# Designing a minibinder against a Sphingomonadales toxin

The site on this Sphingomonadales toxin posed a mixed chemical problem: its helices displayed aromatic and aliphatic side chains among charged ones, many of them acidic. A binder had to cover the greasy surface without stranding charges away from water.

Target sequence: MSFKGQNVDLTLAVEEDLAEIWRYSFDRWGIKKADSYFDNLVACCEKIGDCGVRSKATEGLPLGVEVMRCQEHYIFFMPDDRSIILAILHGSMDMLHHVKDRL

Starting minibinder, 88 residues: QTEAEEEERFRRRRRLLERMMEAVLNYAKNGGGDDGGPDFDDPDGPDPEAIITAAARMFRRFARLFAPEEELEEEEQEFLRRLREVLQ

In silico complex, binder last:
Amino acid sequence: MSFKGQNVDLTLAVEEDLAEIWRYSFDRWGIKKADSYFDNLVACCEKIGDCGVRSKATEGLPLGVEVMRCQEHYIFFMPDDRSIILAILHGSMDMLHHVKDRL
Amino acid sequence: QTEAEEEERFRRRRRLLERMMEAVLNYAKNGGGDDGGPDFDDPDGPDPEAIITAAARMFRRFARLFAPEEELEEEEQEFLRRLREVLQ
């Protein structure tokens, strides 16, 4: 993972989430907004690795899974010595269903 | 088994980078159109150099995330060369 020196790992599914979010943003708002939005999502993932993130417990999440809001998306992760990002989902999606499918 | 899994991860990651490059090139080719390309006649719209600058940044970010073990300077320069050619 290109996050060398960070305490966070992305799954292949999350790498695909990021690429899809970038493409959606690019198609809708153009290259400059897609660049900025993507950069902010990556920065949020890095913050999760730094253990400086305030997470919120959400009712119905599987045991050990936490969530952080980043812009209009929600980042689901399992905290650990190296935290694992499970999903990056838009707030309009059926998030609990998607998170459970990735476990 | 692990070696085959790493090769598949590598291929999937490279496809993500390639899809980004293709999307940017197609966007540039559709310039000034109602089909979602850049509108170069709009004085507030993106100019070609802004597109190239943003594309270079995006390439480096995707390469850092999806191809961290590779040195892609020549591939980046070829991508940007093609982009400039389309934006002429």
């Amino acid at each position: 993972m290109s996050f060398k020196g960070q305490n966070v790992d992305l799954t292949l599914a999350v790498e695909e989430d990021l690429a899809e979010i970038w493409r959606y943003s690019f198609d809708r708002w153009g290259i400059k907004k897609a660049d900025s939005y993507f950069d902010n999502l990556v920065a949020c993932c890095e913050k999760i690795g730094d253990c400086g993130v305030r997470s919120k417990a959400t009712e119905g999440l599987p045991l050990g899974v936490e969530v952080m809001r980043c812009q209009e998306h929600y980042i689901f992760f399992m905290p650990d010595d190296r935290s694992i990002i499970l999903a990056i989902l838009h707030g309009s999606m059926d998030m609990l269903h998607h998170v459970k499918d990735r476990l | 088994q692990t070696e085959a899994e790493e090769e598949e991860r590598f291929r999937r990651r490279r496809r993500l980078l390639e899809r980004m490059m293709e999307a940017v090139l197609n966007y540039a080719k559709n310039g000034g159109g109602d089909d979602g390309g850049p509108d170069f006649d709009d004085p507030d719209g993106p100019d070609p150099e802004a597109i190239i600058t943003a594309a270079a940044r995006m390439f480096r970010r995707f390469a850092r995330l999806f191809a961290p073990e590779e040195e892609l300077e020549e591939e980046e320069q070829e991508f940007l060369r093609r982009l400039r050619e389309v934006l002429q």

All structures and outcomes were computed, not measured. Each candidate carried replacements in the template, meaning the best binder design up to that point.

## 1. Positions 61, 64 and 65

Helix 2 received isoleucine in place of Arg61, serine in place of Arg64 and phenylalanine in place of Leu65. Arg61 had formed salt bridges with target Asp35 and Asp39 and touched Phe38, Leu65 had met target Phe3 and Phe38, and Arg64 had lacked a lasting partner.

In silico, affinity declined sharply relative to the template. No reliable pose emerged; the lost salt bridges were a plausible but unisolated cause.

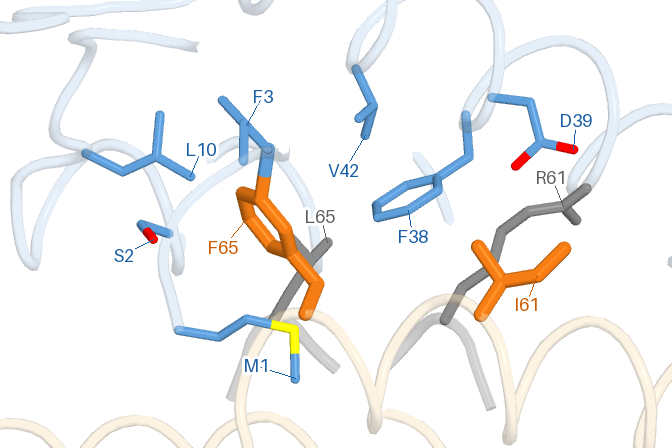
Isoleucine in place of Arg61 and phenylalanine in place of Leu65 near target Phe3, Phe38 and Asp39, with old side chains gray, new ones orange and target residues blue. Dashes in these pictures mark polar contacts in a single prediction; only those that persist from model to model count as bonds in the text.

## 2. Positions 24, 61 and 66

This candidate had alanine in place of Val24, lysine in place of Arg61 and tyrosine in place of Phe66. On the target, the valine had touched Trp22, Phe26 and Ile31, the arginine Asp35, Phe38 and Asp39, and the phenylalanine Glu15.

The predicted binding outcome against the template was a large loss. The binder could not be placed confidently, and no single replacement could be blamed.

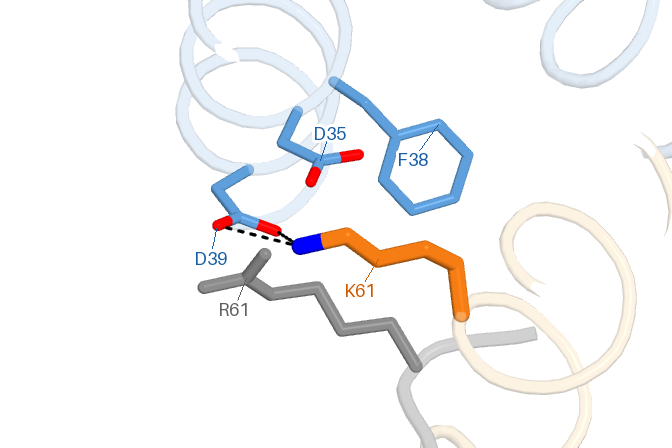
Lysine in place of Arg61, with target Asp35, Phe38 and Asp39.

## 3. Position 62

Tyrosine in place of Phe62 added a hydroxyl to a helix 2 ring that had rested against target Trp22 and Phe38.

The computed verdict was destabilizing for binding. Tyrosine kept no persistent contact, suggesting that this aromatic patch accommodated a polar group poorly.

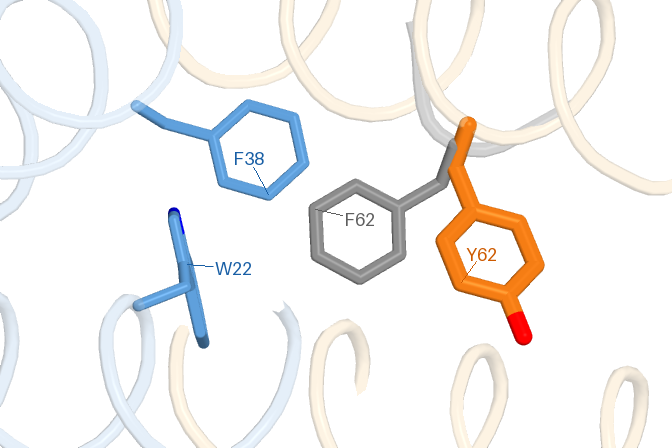
Tyrosine in place of Phe62, with target Trp22 and Phe38.

## 4. Position 54

Histidine in place of Ala54 enlarged a helix 2 residue that had touched only target Ile31.

Modelled affinity improved, and this candidate became the template. Histidine reached target Ile31, Lys32 and Asp35, hydrogen-bonding to the aspartate, while binder Tyr27 and Pro46 gained contacts nearby. Added surface paired with a suitable polar group probably accounted for the gain.

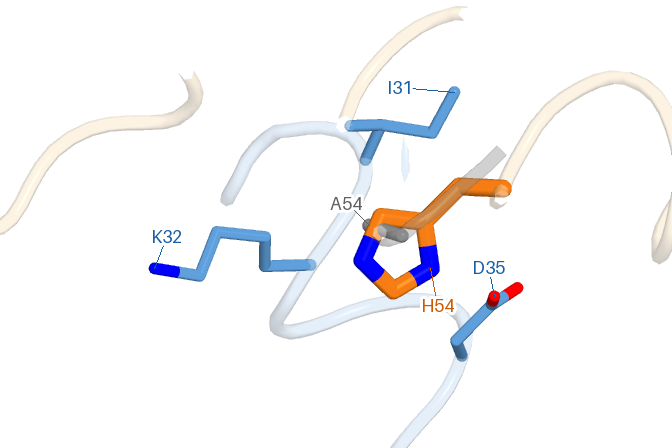
Histidine in place of Ala54, with target Ile31, Lys32 and Asp35.

## 5. Position 24

Helix 1 received lysine in place of Val24, which had nestled against target Trp22, Phe26 and Ile31.

Compared with the template, the predicted outcome was a heavy loss. No dependable pose was found; a long, charged side chain presumably fitted this hydrophobic cluster badly.

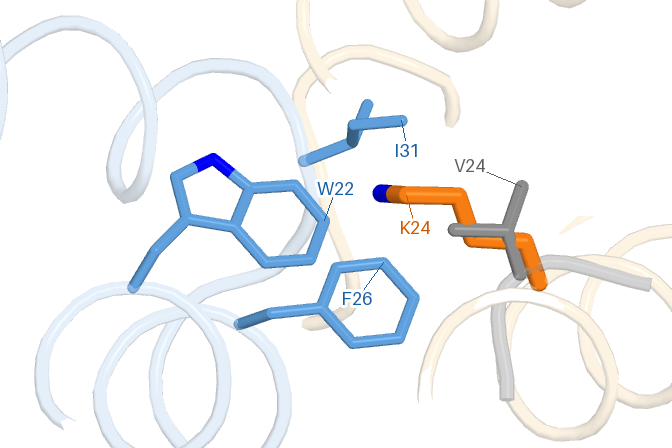
Lysine in place of Val24, overlaid on the earlier pose with target Trp22, Phe26 and Ile31.

## 6. Positions 13, 55 and 64

The replacements were alanine in place of Arg13, glutamine in place of Ala55 and tryptophan in place of Arg64. In this template, Arg13 had touched target Leu12 and paired with Glu16, Ala55 had grazed target Ile31, and Arg64 had paired with target Glu15.

The combination was computed to be strongly destabilizing for binding. It gave no trustworthy pose, possibly because two salt bridges were removed together.

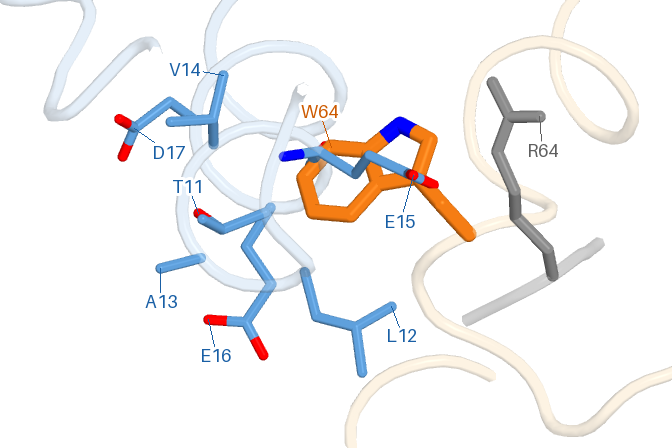
Tryptophan in place of Arg64, overlaid on the earlier pose with target Leu12, Glu15 and Glu16.

## 7. Positions 58, 62 and 69

This candidate combined serine in place of Met58, tyrosine in place of Phe62 and alanine in place of Glu69. Met58 had touched target Trp22, and Phe62 target Leu18, Ala19, Trp22 and Phe38. Glu69, in a loop, had no regular partner.

In silico, affinity fell far below the template's. The pose was unresolved. Tyrosine had already been unfavorable alone, and shortening the methionine may have compounded that.

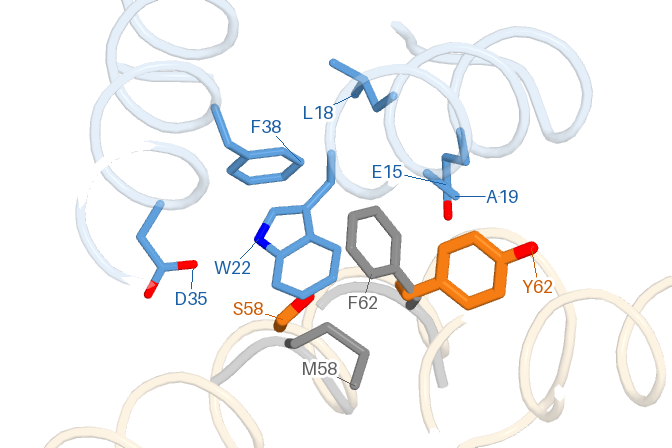
Serine in place of Met58 and tyrosine in place of Phe62, overlaid on the earlier pose with target Trp22 and Phe38.

## 8. Position 13

Glutamine in place of Arg13 neutralized a helix 1 residue that had lain against target Leu12 and formed a salt bridge with Glu16.

The modelled binding outcome was a large loss. No convincing pose remained, suggesting that arginine's charge, reach or shape mattered here.

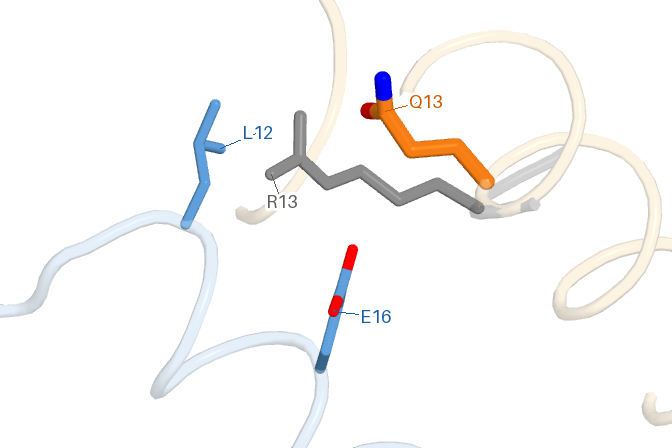
Glutamine in place of Arg13, overlaid on the earlier pose with target Leu12 and Glu16.

## 9. Position 58

Helix 2 received threonine in place of Met58, which had leaned on target Trp22.

The predicted effect on binding was strongly destabilizing. Threonine kept that contact and hydrogen-bonded to target Asp35, but binder Leu16 lost target Ala19, and binder Tyr27 and Pro46 lost target Ile31. A short, branched side chain probably seated the binder less well than flexible methionine.

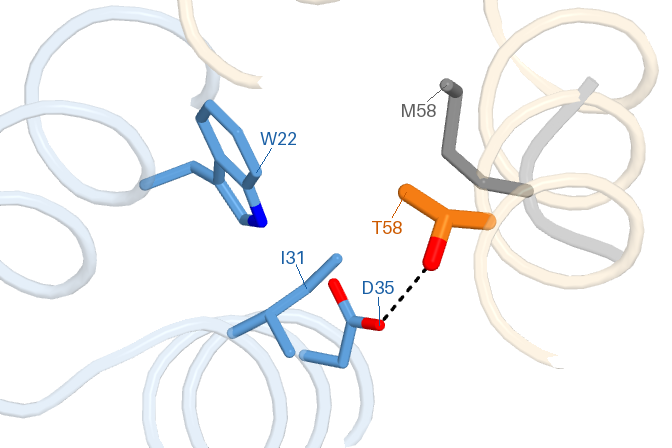
Threonine in place of Met58, with target Trp22, Ile31 and Asp35 and the old binder overlaid on the new pose.

## 10. Position 9

Helix 1 received tyrosine in place of Arg9, which had only brushed target Glu16.

Computed affinity declined steeply relative to the template. No reliable pose emerged, and so faint an original contact did not explain the drop.

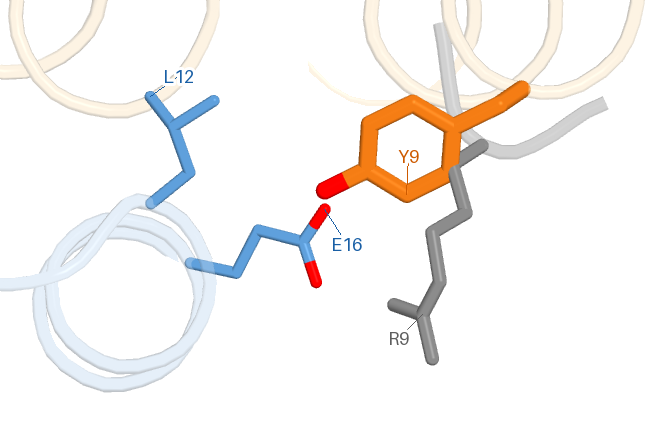
Tyrosine in place of Arg9, overlaid on the earlier pose with target Leu12 and Glu16.

## 11. Positions 27, 54 and 58

The replacements were lysine in place of Tyr27, phenylalanine in place of His54 and threonine in place of Met58. On the target, the tyrosine had covered Phe26 and Ile31, the histidine Ile31, Lys32 and Asp35, and the methionine Trp22.

Against the template, the predicted outcome was a large loss. Lysine retained only target Phe26, phenylalanine lacked the hydrogen bond to target Asp35, and threonine formed one. Threonine had been very costly alone, so the others' contributions stayed uncertain.

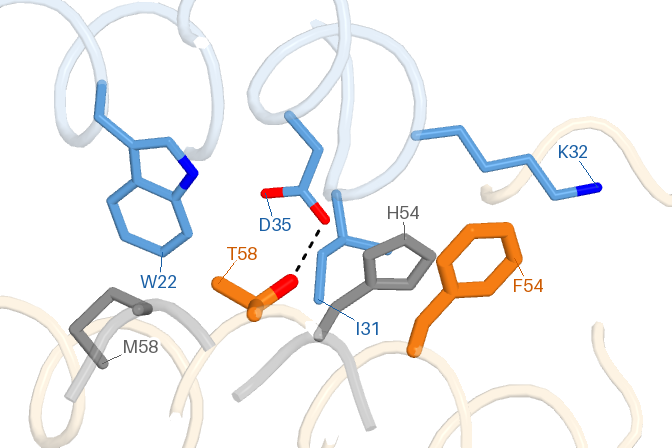
Phenylalanine in place of His54 and threonine in place of Met58, with target Trp22, Ile31, Lys32 and Asp35.

## 12. Position 13

Lysine in place of Arg13 changed the cation that had contacted target Leu12 and Glu16.

The modelled verdict was strongly destabilizing for binding. Lysine kept target Leu12 but paired with Glu15, while binder Tyr27 and Pro46 lost contacts around target Ile31. Charge alone appeared insufficient; arginine's broad guanidinium group may have helped orient the binder.

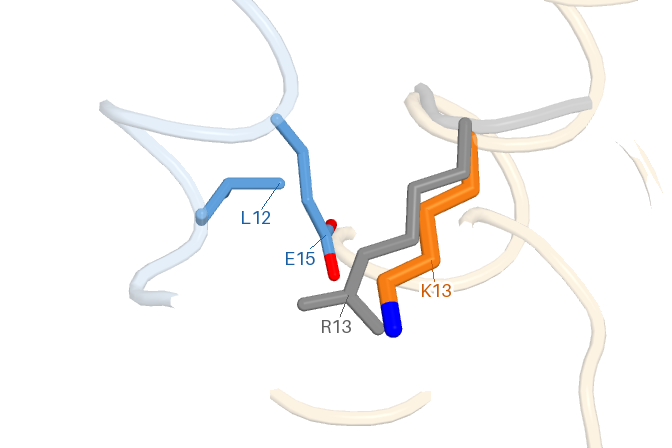
Lysine in place of Arg13, with target Leu12 and Glu15 and the old binder overlaid on the new pose.

## 13. Positions 12, 33 and 50

This candidate had histidine in place of Arg12 in helix 1, alanine in place of Gly33 in a loop and glutamate in place of Ala50 in helix 2. None had consistently touched the target in the template.

In silico, affinity improved, and all three replacements entered the template. His12 hydrogen-bonded to target Glu16, Glu50 grazed target Lys32, and Ala33 stayed out of steady contact. Binder Arg9 also gained target Leu12. The hydrogen bond plausibly helped, although no candidate isolated it.

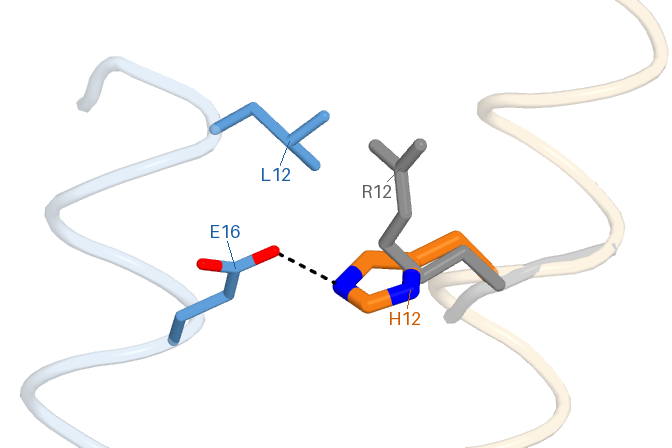
Histidine in place of Arg12, with target Leu12 and Glu16 and the old binder overlaid on the new pose.

## 14. Position 54

Asparagine in place of His54 altered the residue that had spanned target Ile31, Lys32 and Asp35.

The computed binding outcome against the new template was a loss. Asparagine touched only target Ile31, and was probably too small to reproduce the ring's packing and hydrogen bond.

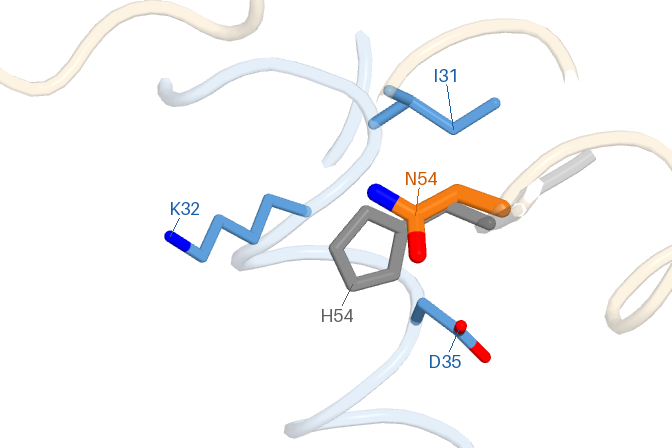
Asparagine in place of His54, with target Ile31, Lys32 and Asp35.

## 15. Positions 13, 55 and 66

The replacements were glutamine in place of Arg13, glycine in place of Ala55 and leucine in place of Phe66. In this template, Arg13 had paired with target Glu15, which Phe66 also touched, and Ala55 had skimmed target Ile31.

Together they were predicted to destabilize binding. Glutamine hydrogen-bonded to target Glu15, and the other two positions kept their contacts. Losing the salt bridge, or loosening helix 2 with glycine, could have been responsible.

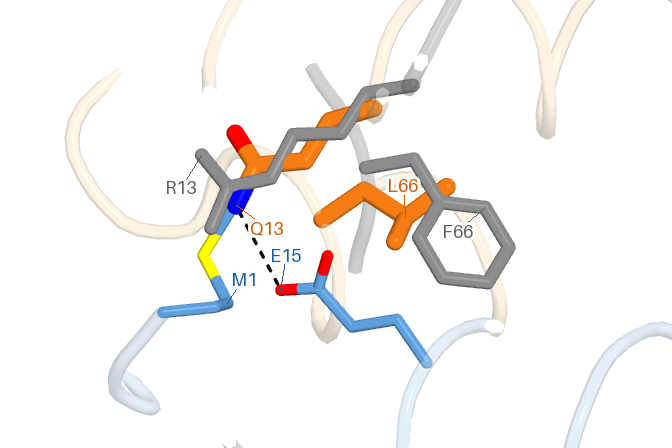
Glutamine in place of Arg13 and leucine in place of Phe66, with target Met1 and Glu15.

## 16. Positions 23, 27 and 69

This candidate carried proline in place of Ala23, lysine in place of Tyr27 and serine in place of Glu69. Ala23 had sat against target Trp22, Arg23 and Phe26, and Tyr27 against target Phe26 and Ile31; Glu69 had no lasting contact.

Modelled affinity dropped far below the template's. The binder shifted: proline lost target Trp22, lysine scarcely reached target Phe26, and binder His54 lost packing against target Lys32 and Asp35. Proline may have distorted helix 1, though it was not tested alone.

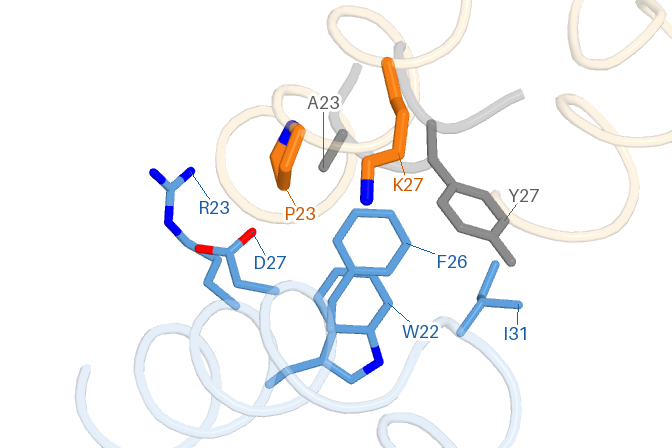
Proline in place of Ala23 and lysine in place of Tyr27, with target Trp22, Arg23, Phe26 and Ile31.

## 17. Position 29

Helix 1 received arginine in place of Lys29, which had no persistent target partner.

The predicted binding outcome was a wash, and the template was kept. Arginine likewise found no partner, consistent with a conservative exchange outside the interface.

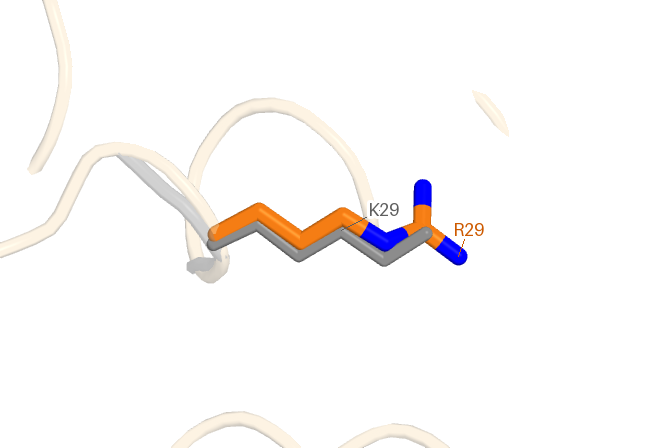
Arginine in place of Lys29, with no target residue near enough to draw.

## What the predictions favored

Candidate 13 was the best overall, with a confidently modelled interface and far better predicted binding than the start. It carried His54 from candidate 4, plus His12, Ala33 and Glu50.

Final sequence: QTEAEEEERFRHRRRLLERMMEAVLNYAKNGGADDGGPDFDDPDGPDPEEIITHAARMFRRFARLFAPEEELEEEEQEFLRRLREVLQ

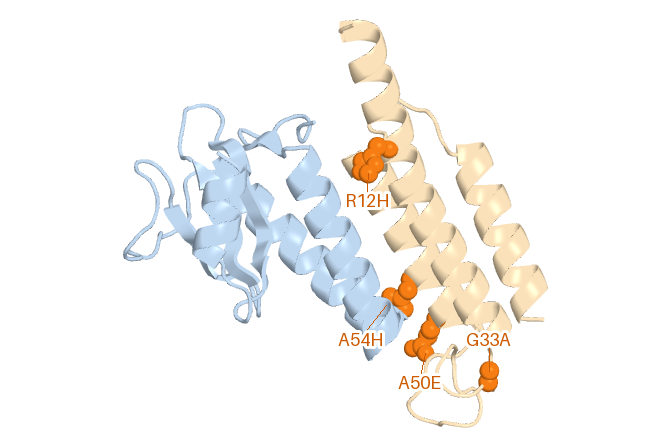
The final complex, with the target pale blue, the binder pale orange and side chains differing from the start as orange spheres.

The predictions favored a hydrophobic center over target Trp22, Phe26, Ile31 and Phe38. The binder supplied compact Ala23 and Val24, flexible Met58 and aromatic Phe62, flanked by Tyr27 and Leu65.

Around that center, they favored cations and hydrogen-bond donors facing the target's acids: Arg13 at target Glu15, His12 at target Glu16, His54 and Arg57 at target Asp35, and Arg61 at target Asp35 and Asp39. Among these, single replacements best supported arginine at 13 and histidine at 54.

The binder replacements to avoid, by prediction, were lysine at 24, threonine at 58, tyrosine at 9 or 62, lysine or glutamine at 13, and asparagine at 54. Proline at 23, lysine at 27 and loss of Arg61 were also disfavored, though tested only in combinations.